The starting design was a 112-residue nanobody paired with a bacterial P-II family nitrogen regulator, and it had no position on that target that could be trusted. All structures and changes in binding described here were computed, and none was observed in an experiment.

Target sequence: MKKIEAVIKPFKIDDVKDALGEMGIDGMTITEVKGHGRQKGHTELYRGAEYVVDFVPKVKIEMVVSEERVEEAVQAICAAARTGKVGDGKIFISPVEQVIRIRTGERDQDAI

Starting nanobody: EVQLVESGGGLVQAGGSLRLSCVASGIDISGTAMAWYRQPPGNERDWVATIFLKYTNYADSVKGRFTVSRDNAKNTLYLQMNSLEPEDTATYYCWDERNKIWGQGTLVTVSS

Computed backbone of the complex, before any changes:
Amino acid sequence: MKKIEAVIKPFKIDDVKDALGEMGIDGMTITEVKGHGRQKGHTELYRGAEYVVDFVPKVKIEMVVSEERVEEAVQAICAAARTGKVGDGKIFISPVEQVIRIRTGERDQDAI
Amino acid sequence: EVQLVESGGGLVQAGGSLRLSCVASGIDISGTAMAWYRQPPGNERDWVATIFLKYTNYADSVKGRFTVSRDNAKNTLYLQMNSLEPEDTATYYCWDERNKIWGQGTLVTVSS
């Protein structure tokens, strides 16, 4: 099993949710975050002046999927979140050792 | 092996329409994220449109004018381009997101 964490532009959240829903992925968690990178909000001042860099609002969407669904989920997220401009975000994929549904005690494949 | 072949490019007057085709061989495009990119003369490739399953997504510069679609029976990706502008002049490329394969491109020239 893999955890997928996608950090994306906030206005793309509904598009990503819809794309994942098309493939039957409905269980996801959303966190509002702020990112710092090469996107607009990065301010450079001329020599000798204070350097100001702004954090930009982002959304982190996370879900756990079976190994065989990872590539399809990545394609869905990329297709939905892309604008072609800087700041489109990144997807992080990490292994998950166990999943436990709190209500029922179901484990792993039965809990997702 | 996997091959993508674009066609349908040509010279068209501003305000006109063209339909590009991308015939795929060696893969089944129905389950793969497919995209159109374009490279204006002297510039880098820019993302234009993506299709994955039923989901479609477009660059802002073409939204409302271009429509991406596919015919799974013909294993062919399409780009319908309406209300063409001189800024749409570029070589258009078909892209397979999973296999990371480009077509050879088809040139579209829009005259004012």

Residues are numbered sequentially along each chain, not by an antibody scheme. Mutations were always in the binder, and each design was built on and compared with the reference, meaning the best design up to that point.

The first design, T32A/F52I, changed the binder's Thr32 in CDR1 and Phe52 in CDR2, neither of which had known contacts. There was reason to expect weaker binding from the pair. The binder still had no reliable placement, and the effects of losing a hydroxyl and an aromatic ring could not be separated.

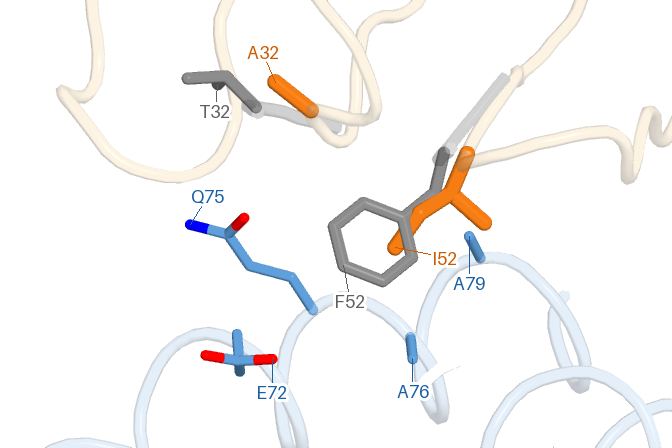
T32A/F52I beside the target's Glu72, Gln75, Ala76 and Ala79, with old side chains in gray, new ones in orange and target residues in blue. Each close-up shows one of several predicted models, with close polar atoms joined by dashes; only those that persist from model to model count as bonds in the text.

A33L/T50D enlarged Ala33 in CDR1 and put an acid in place of Thr50 in CDR2, again with no established contacts to lose. Adding these mutations was predicted to weaken binding. The pose remained uncertain, so either the bulk or the charge could have been responsible.

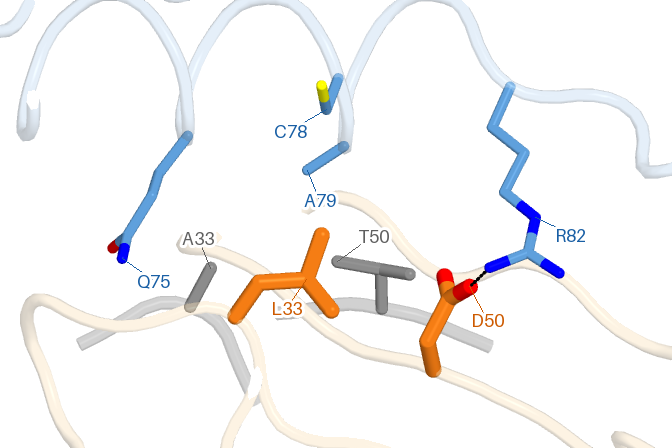
A33L/T50D with the target's Gln75, Cys78, Ala79 and Arg82.

Y55Q/E97T replaced Tyr55 in CDR2 and Glu97 in CDR3, whose partners on the target were unknown. Against the reference, this design lost on predicted affinity. It had given up a ring and a negative charge together, and no dependable interface showed which mattered.

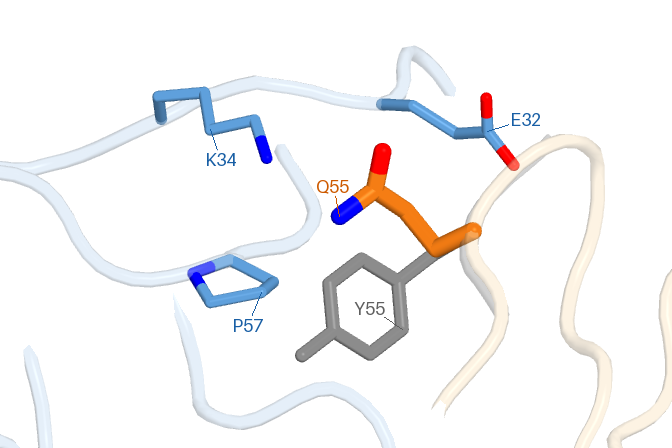
Y55Q with the target's Glu32, Lys34 and Pro57, the old binder overlaid on the new pose.

F52K exchanged Phe52, still without assigned contacts, for a flexible, positively charged side chain. The variant was modelled as binding less tightly than the reference. Its position was unresolved too, though the result suggested that a ring suited this site better than a lysine.

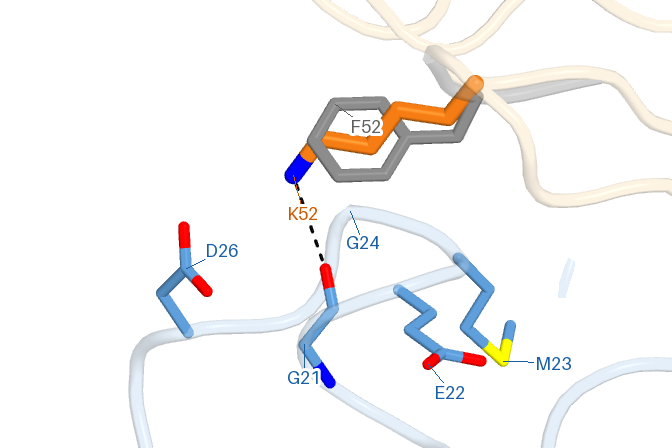
F52K with the target's Gly21, Glu22, Met23, Gly24 and Asp26, the old binder overlaid on the new pose.

Y55A cut Tyr55, also without a known partner, back to a methyl group. Introducing it lowered the computed affinity. Alanine may have offered too little surface, but there were no trustworthy contacts to check this against.

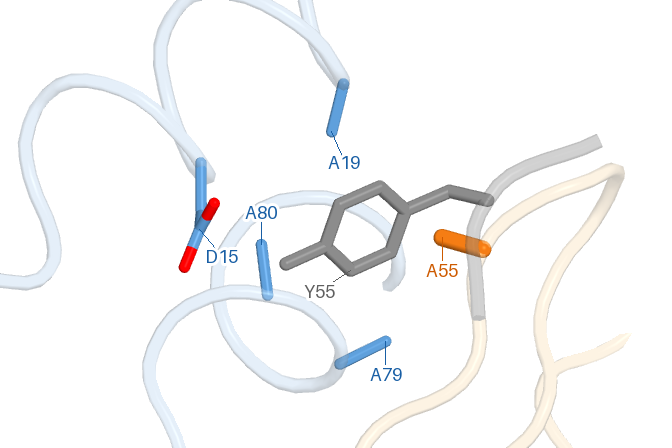
Y55A with the target's Asp15, Ala19, Ala79 and Ala80.

F52T/N57K made Phe52 small and polar and gave Asn57, further along CDR2, a positive charge. Neither original residue had a defined place on the target. The expectation for this design was weaker binding. It found no settled pose, and the loss could not be assigned to one mutation.

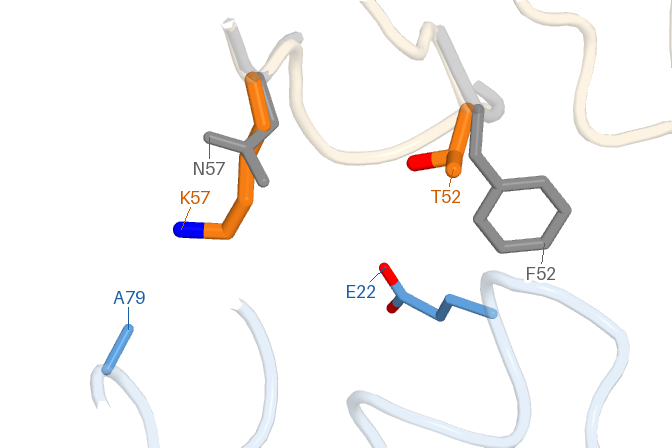
F52T/N57K with the target's Glu22 and Ala79, the old binder overlaid on the new pose.

F52L/L53W moved the aromatic ring one step along CDR2, replacing two residues whose contacts were undetermined. Adding the pair was expected to loosen binding. Both positions stayed hydrophobic, but the binder's placement was still too doubtful to explain the result.

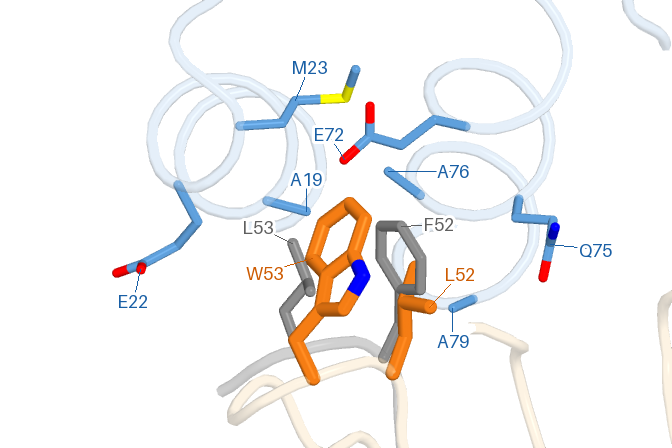
F52L/L53W with the target's Ala19, Glu22, Met23, Glu72, Gln75, Ala76 and Ala79.

L53R put a long, basic side chain in place of Leu53 in CDR2, which had no identified partner. Against the reference, it won on predicted affinity. The binder now took a credible pose, with Arg53 forming a salt bridge to Glu72 on a target helix. That charge pair probably supplied an anchor that leucine could not, and this design became the reference.

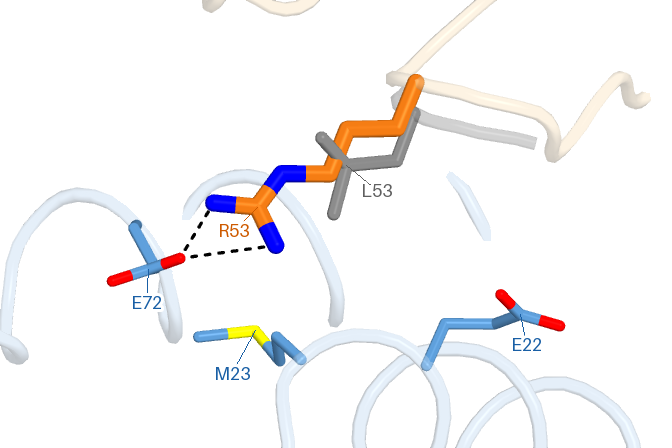
L53R with the target's Glu22, Met23 and Glu72.

A33E changed Ala33, which in the new reference lay against the target's Gln75 and made a backbone hydrogen bond to it. The variant was predicted to bind far less tightly. The defined pose disappeared, probably because a larger, charged side chain did not fit where the two chains came so close.

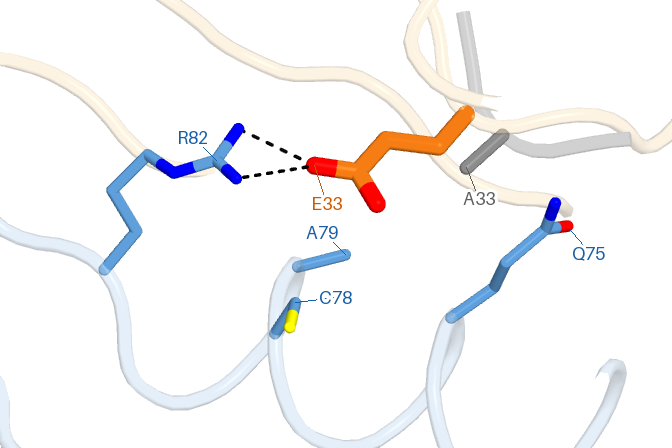
A33E with the target's Gln75, Cys78, Ala79 and Arg82.

A33Q/R53D altered the same alanine beside the target's Gln75 and reversed the charge of Arg53, the partner of the target's Glu72. Introducing both sharply lowered the modelled affinity. The binder again had no reliable position. Crowding at 33 and repulsion between Asp53 and the target's glutamates were both plausible causes, and the design did not distinguish them.

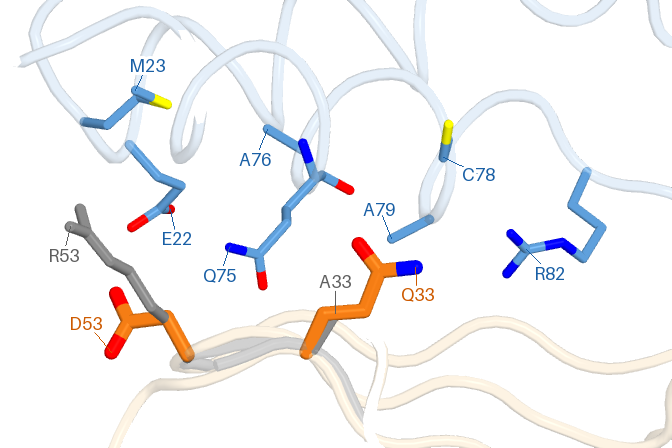
A33Q/R53D with the target's Glu22, Met23, Gln75, Ala76, Cys78, Ala79 and Arg82, the variant overlaid on the earlier design's pose.

T56L replaced Thr56, a CDR2 residue with no consistent contact with the target. There was reason to expect binding about as strong as before. Leucine made no lasting contact either, so the added hydrophobic surface apparently went unused. The reference was kept.

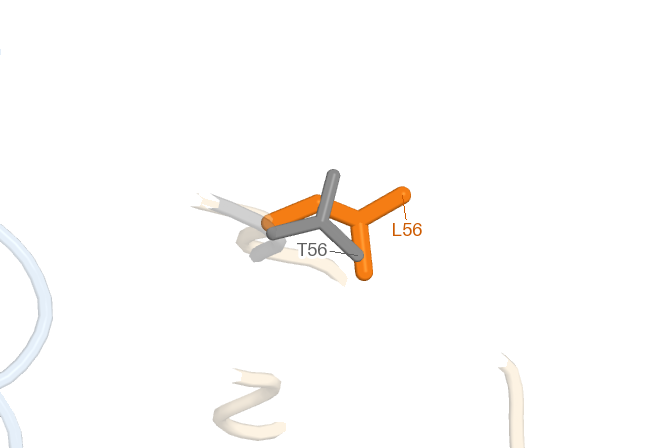
T56L, with no target residue near enough to be drawn.

R53V substituted a short hydrophobic side chain for the arginine paired with the target's Glu72. Adding it was predicted to make binding weaker. Val53 had no stable contact with the target, which supported the idea that this position needed reach and positive charge.

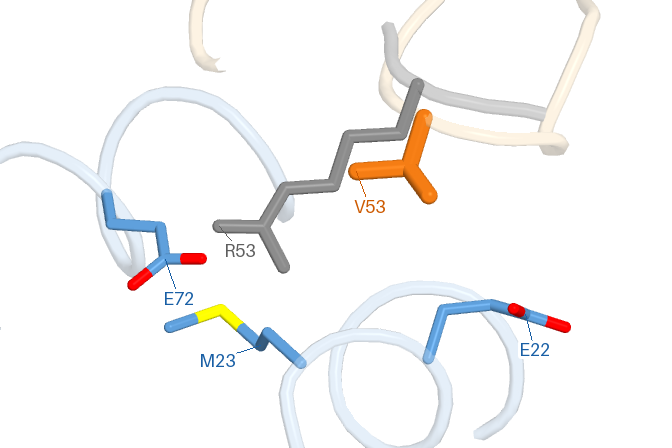
R53V with the target's Glu22, Met23 and Glu72.

T32V/Y55T changed Thr32, which hydrogen-bonded to the target's Gln75, and Tyr55, which rested on the target's Ala79 and Ala80. Against the reference, the design won on predicted affinity by a wide margin. Val32 only grazed Gln75, while Thr55 kept both alanine contacts. The binder's Arg53 gained packing and a salt bridge with the target's Glu22, although its Lys63 came close to the like-charged Lys12 of the target.

The new pair may have let CDR2 seat more favorably, but neither mutation was tested alone. Since alanine at 55 had fared poorly in the starting design, smallness alone was an unlikely explanation. Both mutations were carried into the new reference.

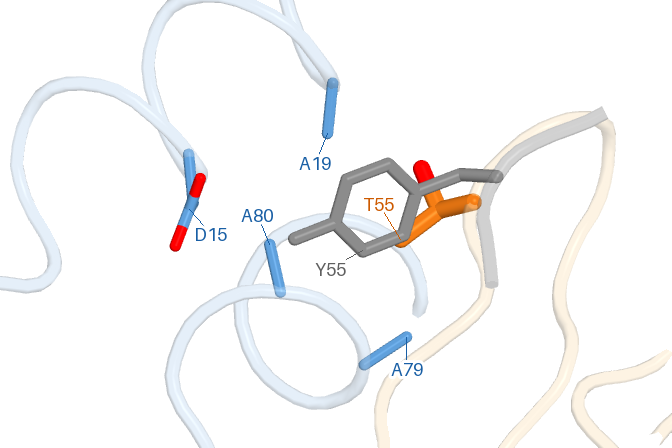
Y55T with the target's Asp15, Ala19, Ala79 and Ala80.

E97S shortened Glu97 in CDR3, which formed a salt bridge with Arg82 in a target loop. This variant was computed to bind less tightly than the reference. Ser97 merely brushed the target's Gln75, and the missing charge pair was the likely cost.

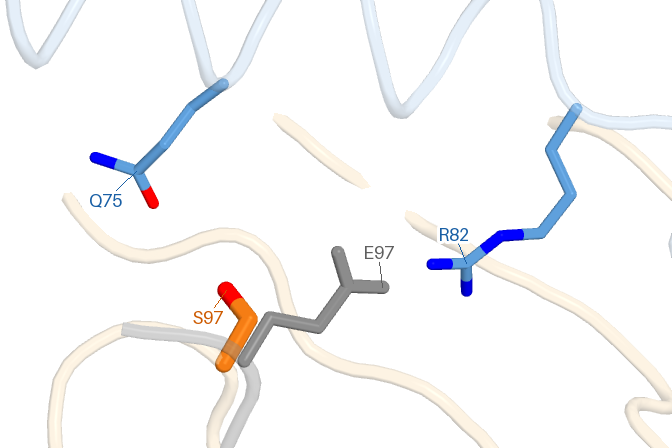
E97S with the target's Gln75 and Arg82.

F52Y added a hydroxyl to Phe52, whose ring lay across the target's Glu72, Gln75 and Ala76. Introducing it left the predicted affinity about the same. Tyr52 touched the same residues, suggesting that the ring did the work and the hydroxyl added little. Phenylalanine was retained.

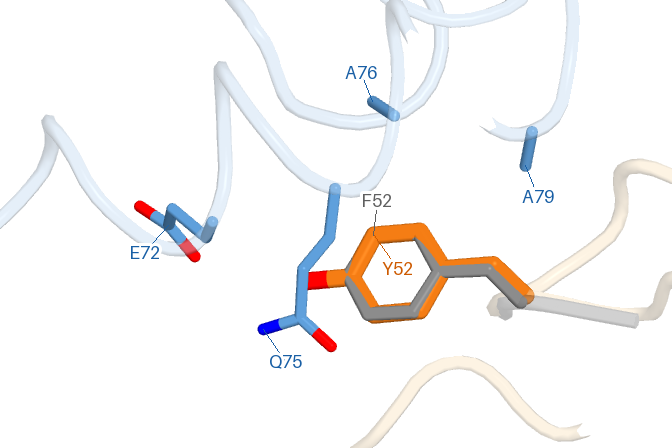
F52Y with the target's Glu72, Gln75, Ala76 and Ala79.

T56L was tried again on the current reference, where Thr56 still had no regular partner on the target. Binding was expected to be neither stronger nor weaker. Leu56 also stayed clear of the target, consistent with a side chain outside the interface, and the mutation was not kept.

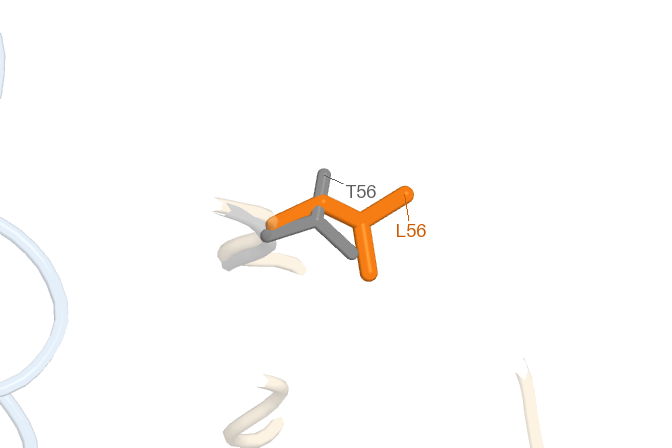
T56L in the current reference, with no target residue within drawing range.

T50I replaced Thr50 in CDR2, which touched the target's Ala79 and hydrogen-bonded to its Arg82. Adding this mutation was predicted to tighten binding. Ile50 gave up the hydrogen bond and kept the contact with Ala79. A larger nonpolar side chain against the alanine's methyl group was probably worth more than the polar interaction, and the design became the reference.

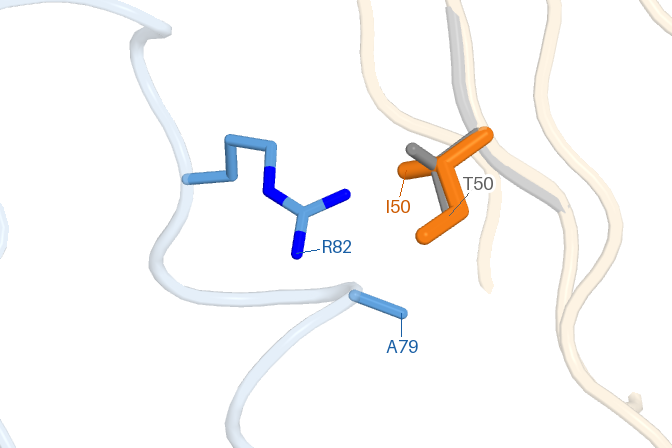
T50I with the target's Ala79 and Arg82.

I50T/R98L returned Ile50, which sat against the target's Ala79, to threonine and replaced Arg98 in CDR3, which leaned on the target's Glu71. Against the reference, it lost heavily on predicted affinity. Thr50 still touched Ala79 and regained its hydrogen bond to Arg82, and Leu98 still touched Glu71, but the binder's Arg53 lost its packing and salt bridge with the target's Glu22.

The drop was larger than the earlier difference between threonine and isoleucine, so R98L probably contributed, perhaps by removing a positive charge near an acidic residue. The local contacts did not explain the change at Arg53.

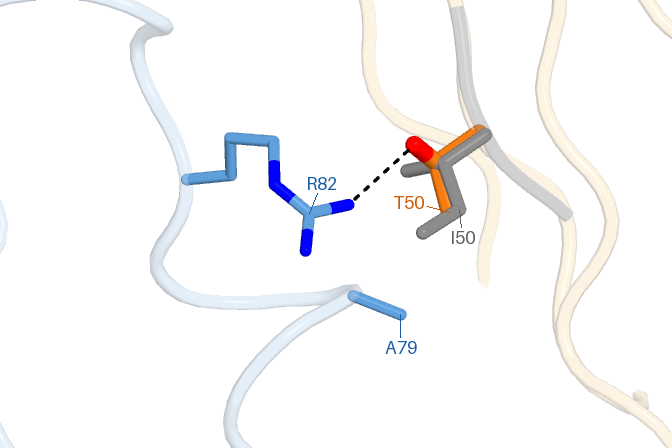
I50T with the target's Ala79 and Arg82.

N57D turned the amide of Asn57 in CDR2 into a carboxylate. The asparagine had hydrogen-bonded to the target's backbone at Ala79, Ala80 and Arg82. The variant was modelled as binding far less tightly than the reference, and it no longer held a dependable pose. Aspartate is almost the same shape but cannot donate hydrogen bonds from its side chain, so it probably faced backbone carbonyls at the helix end with a repelling charge.

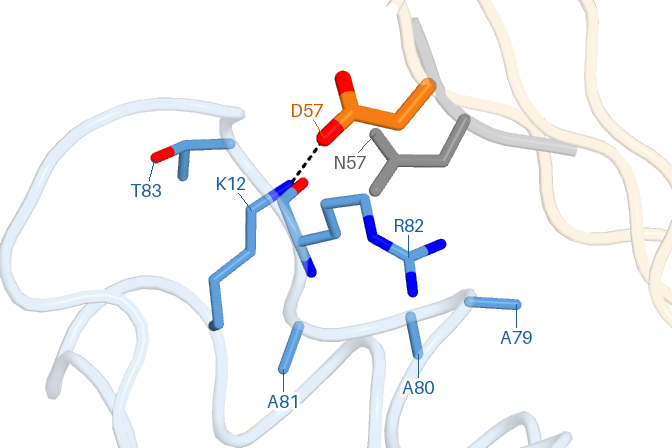
N57D with the target's Lys12, Ala79, Ala80, Ala81, Arg82 and Thr83.

The best design overall was the one reached with T50I, carrying T32V/T50I/L53R/Y55T relative to the start. It was predicted to bind far better than the starting nanobody, and its modelled interface was well defined.

Final nanobody: EVQLVESGGGLVQAGGSLRLSCVASGIDISGVAMAWYRQPPGNERDWVAIIFRKTTNYADSVKGRFTVSRDNAKNTLYLQMNSLEPEDTATYYCWDERNKIWGQGTLVTVSS

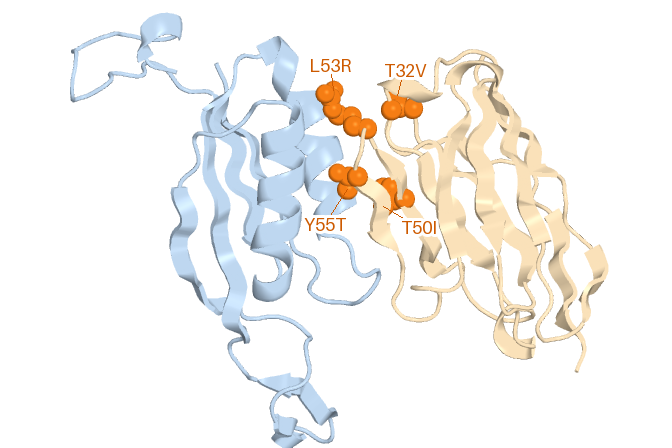
The whole final complex, with the target in pale blue, the binder in pale orange and side chains that differ from the start as orange spheres.

The predictions favored a binder that covered the target's helix from Glu71 to Ala80, the loop after it, and Glu22 and Met23 on a neighboring helix. CDR2 carried most of this interface. Position 53 called for a long, positive side chain, with arginine bridging the target's Glu22 and Glu72 and lying against Met23, while the binder's Lys54 also touched Glu22. Position 52 suited an aromatic ring, either phenylalanine or tyrosine, over the target's Glu72, Gln75 and Ala76. The target's alanine patch favored nonpolar Ile50 against Ala79 and accommodated Thr55 against Ala79 and Ala80, although the benefit of Thr55 was seen only together with Val32.

Around that core, the models favored a small Ala33 close to the target's Gln75, a hydrogen-bond donor in Asn57 for the backbone at the helix end, and an acidic Glu97 opposite the target's Arg82. The binder's framework Trp47 lay against the target's Arg82 and Thr83 but was never varied, and Arg98 beside the target's Glu71 appeared worth keeping. The changes to avoid, as far as the predictions went, were larger or charged side chains at 33, lysine at 52, short hydrophobic or acidic residues at 53, an acid at 57 and loss of the acid at 97. Extra hydrophobic bulk at 56 brought no predicted gain.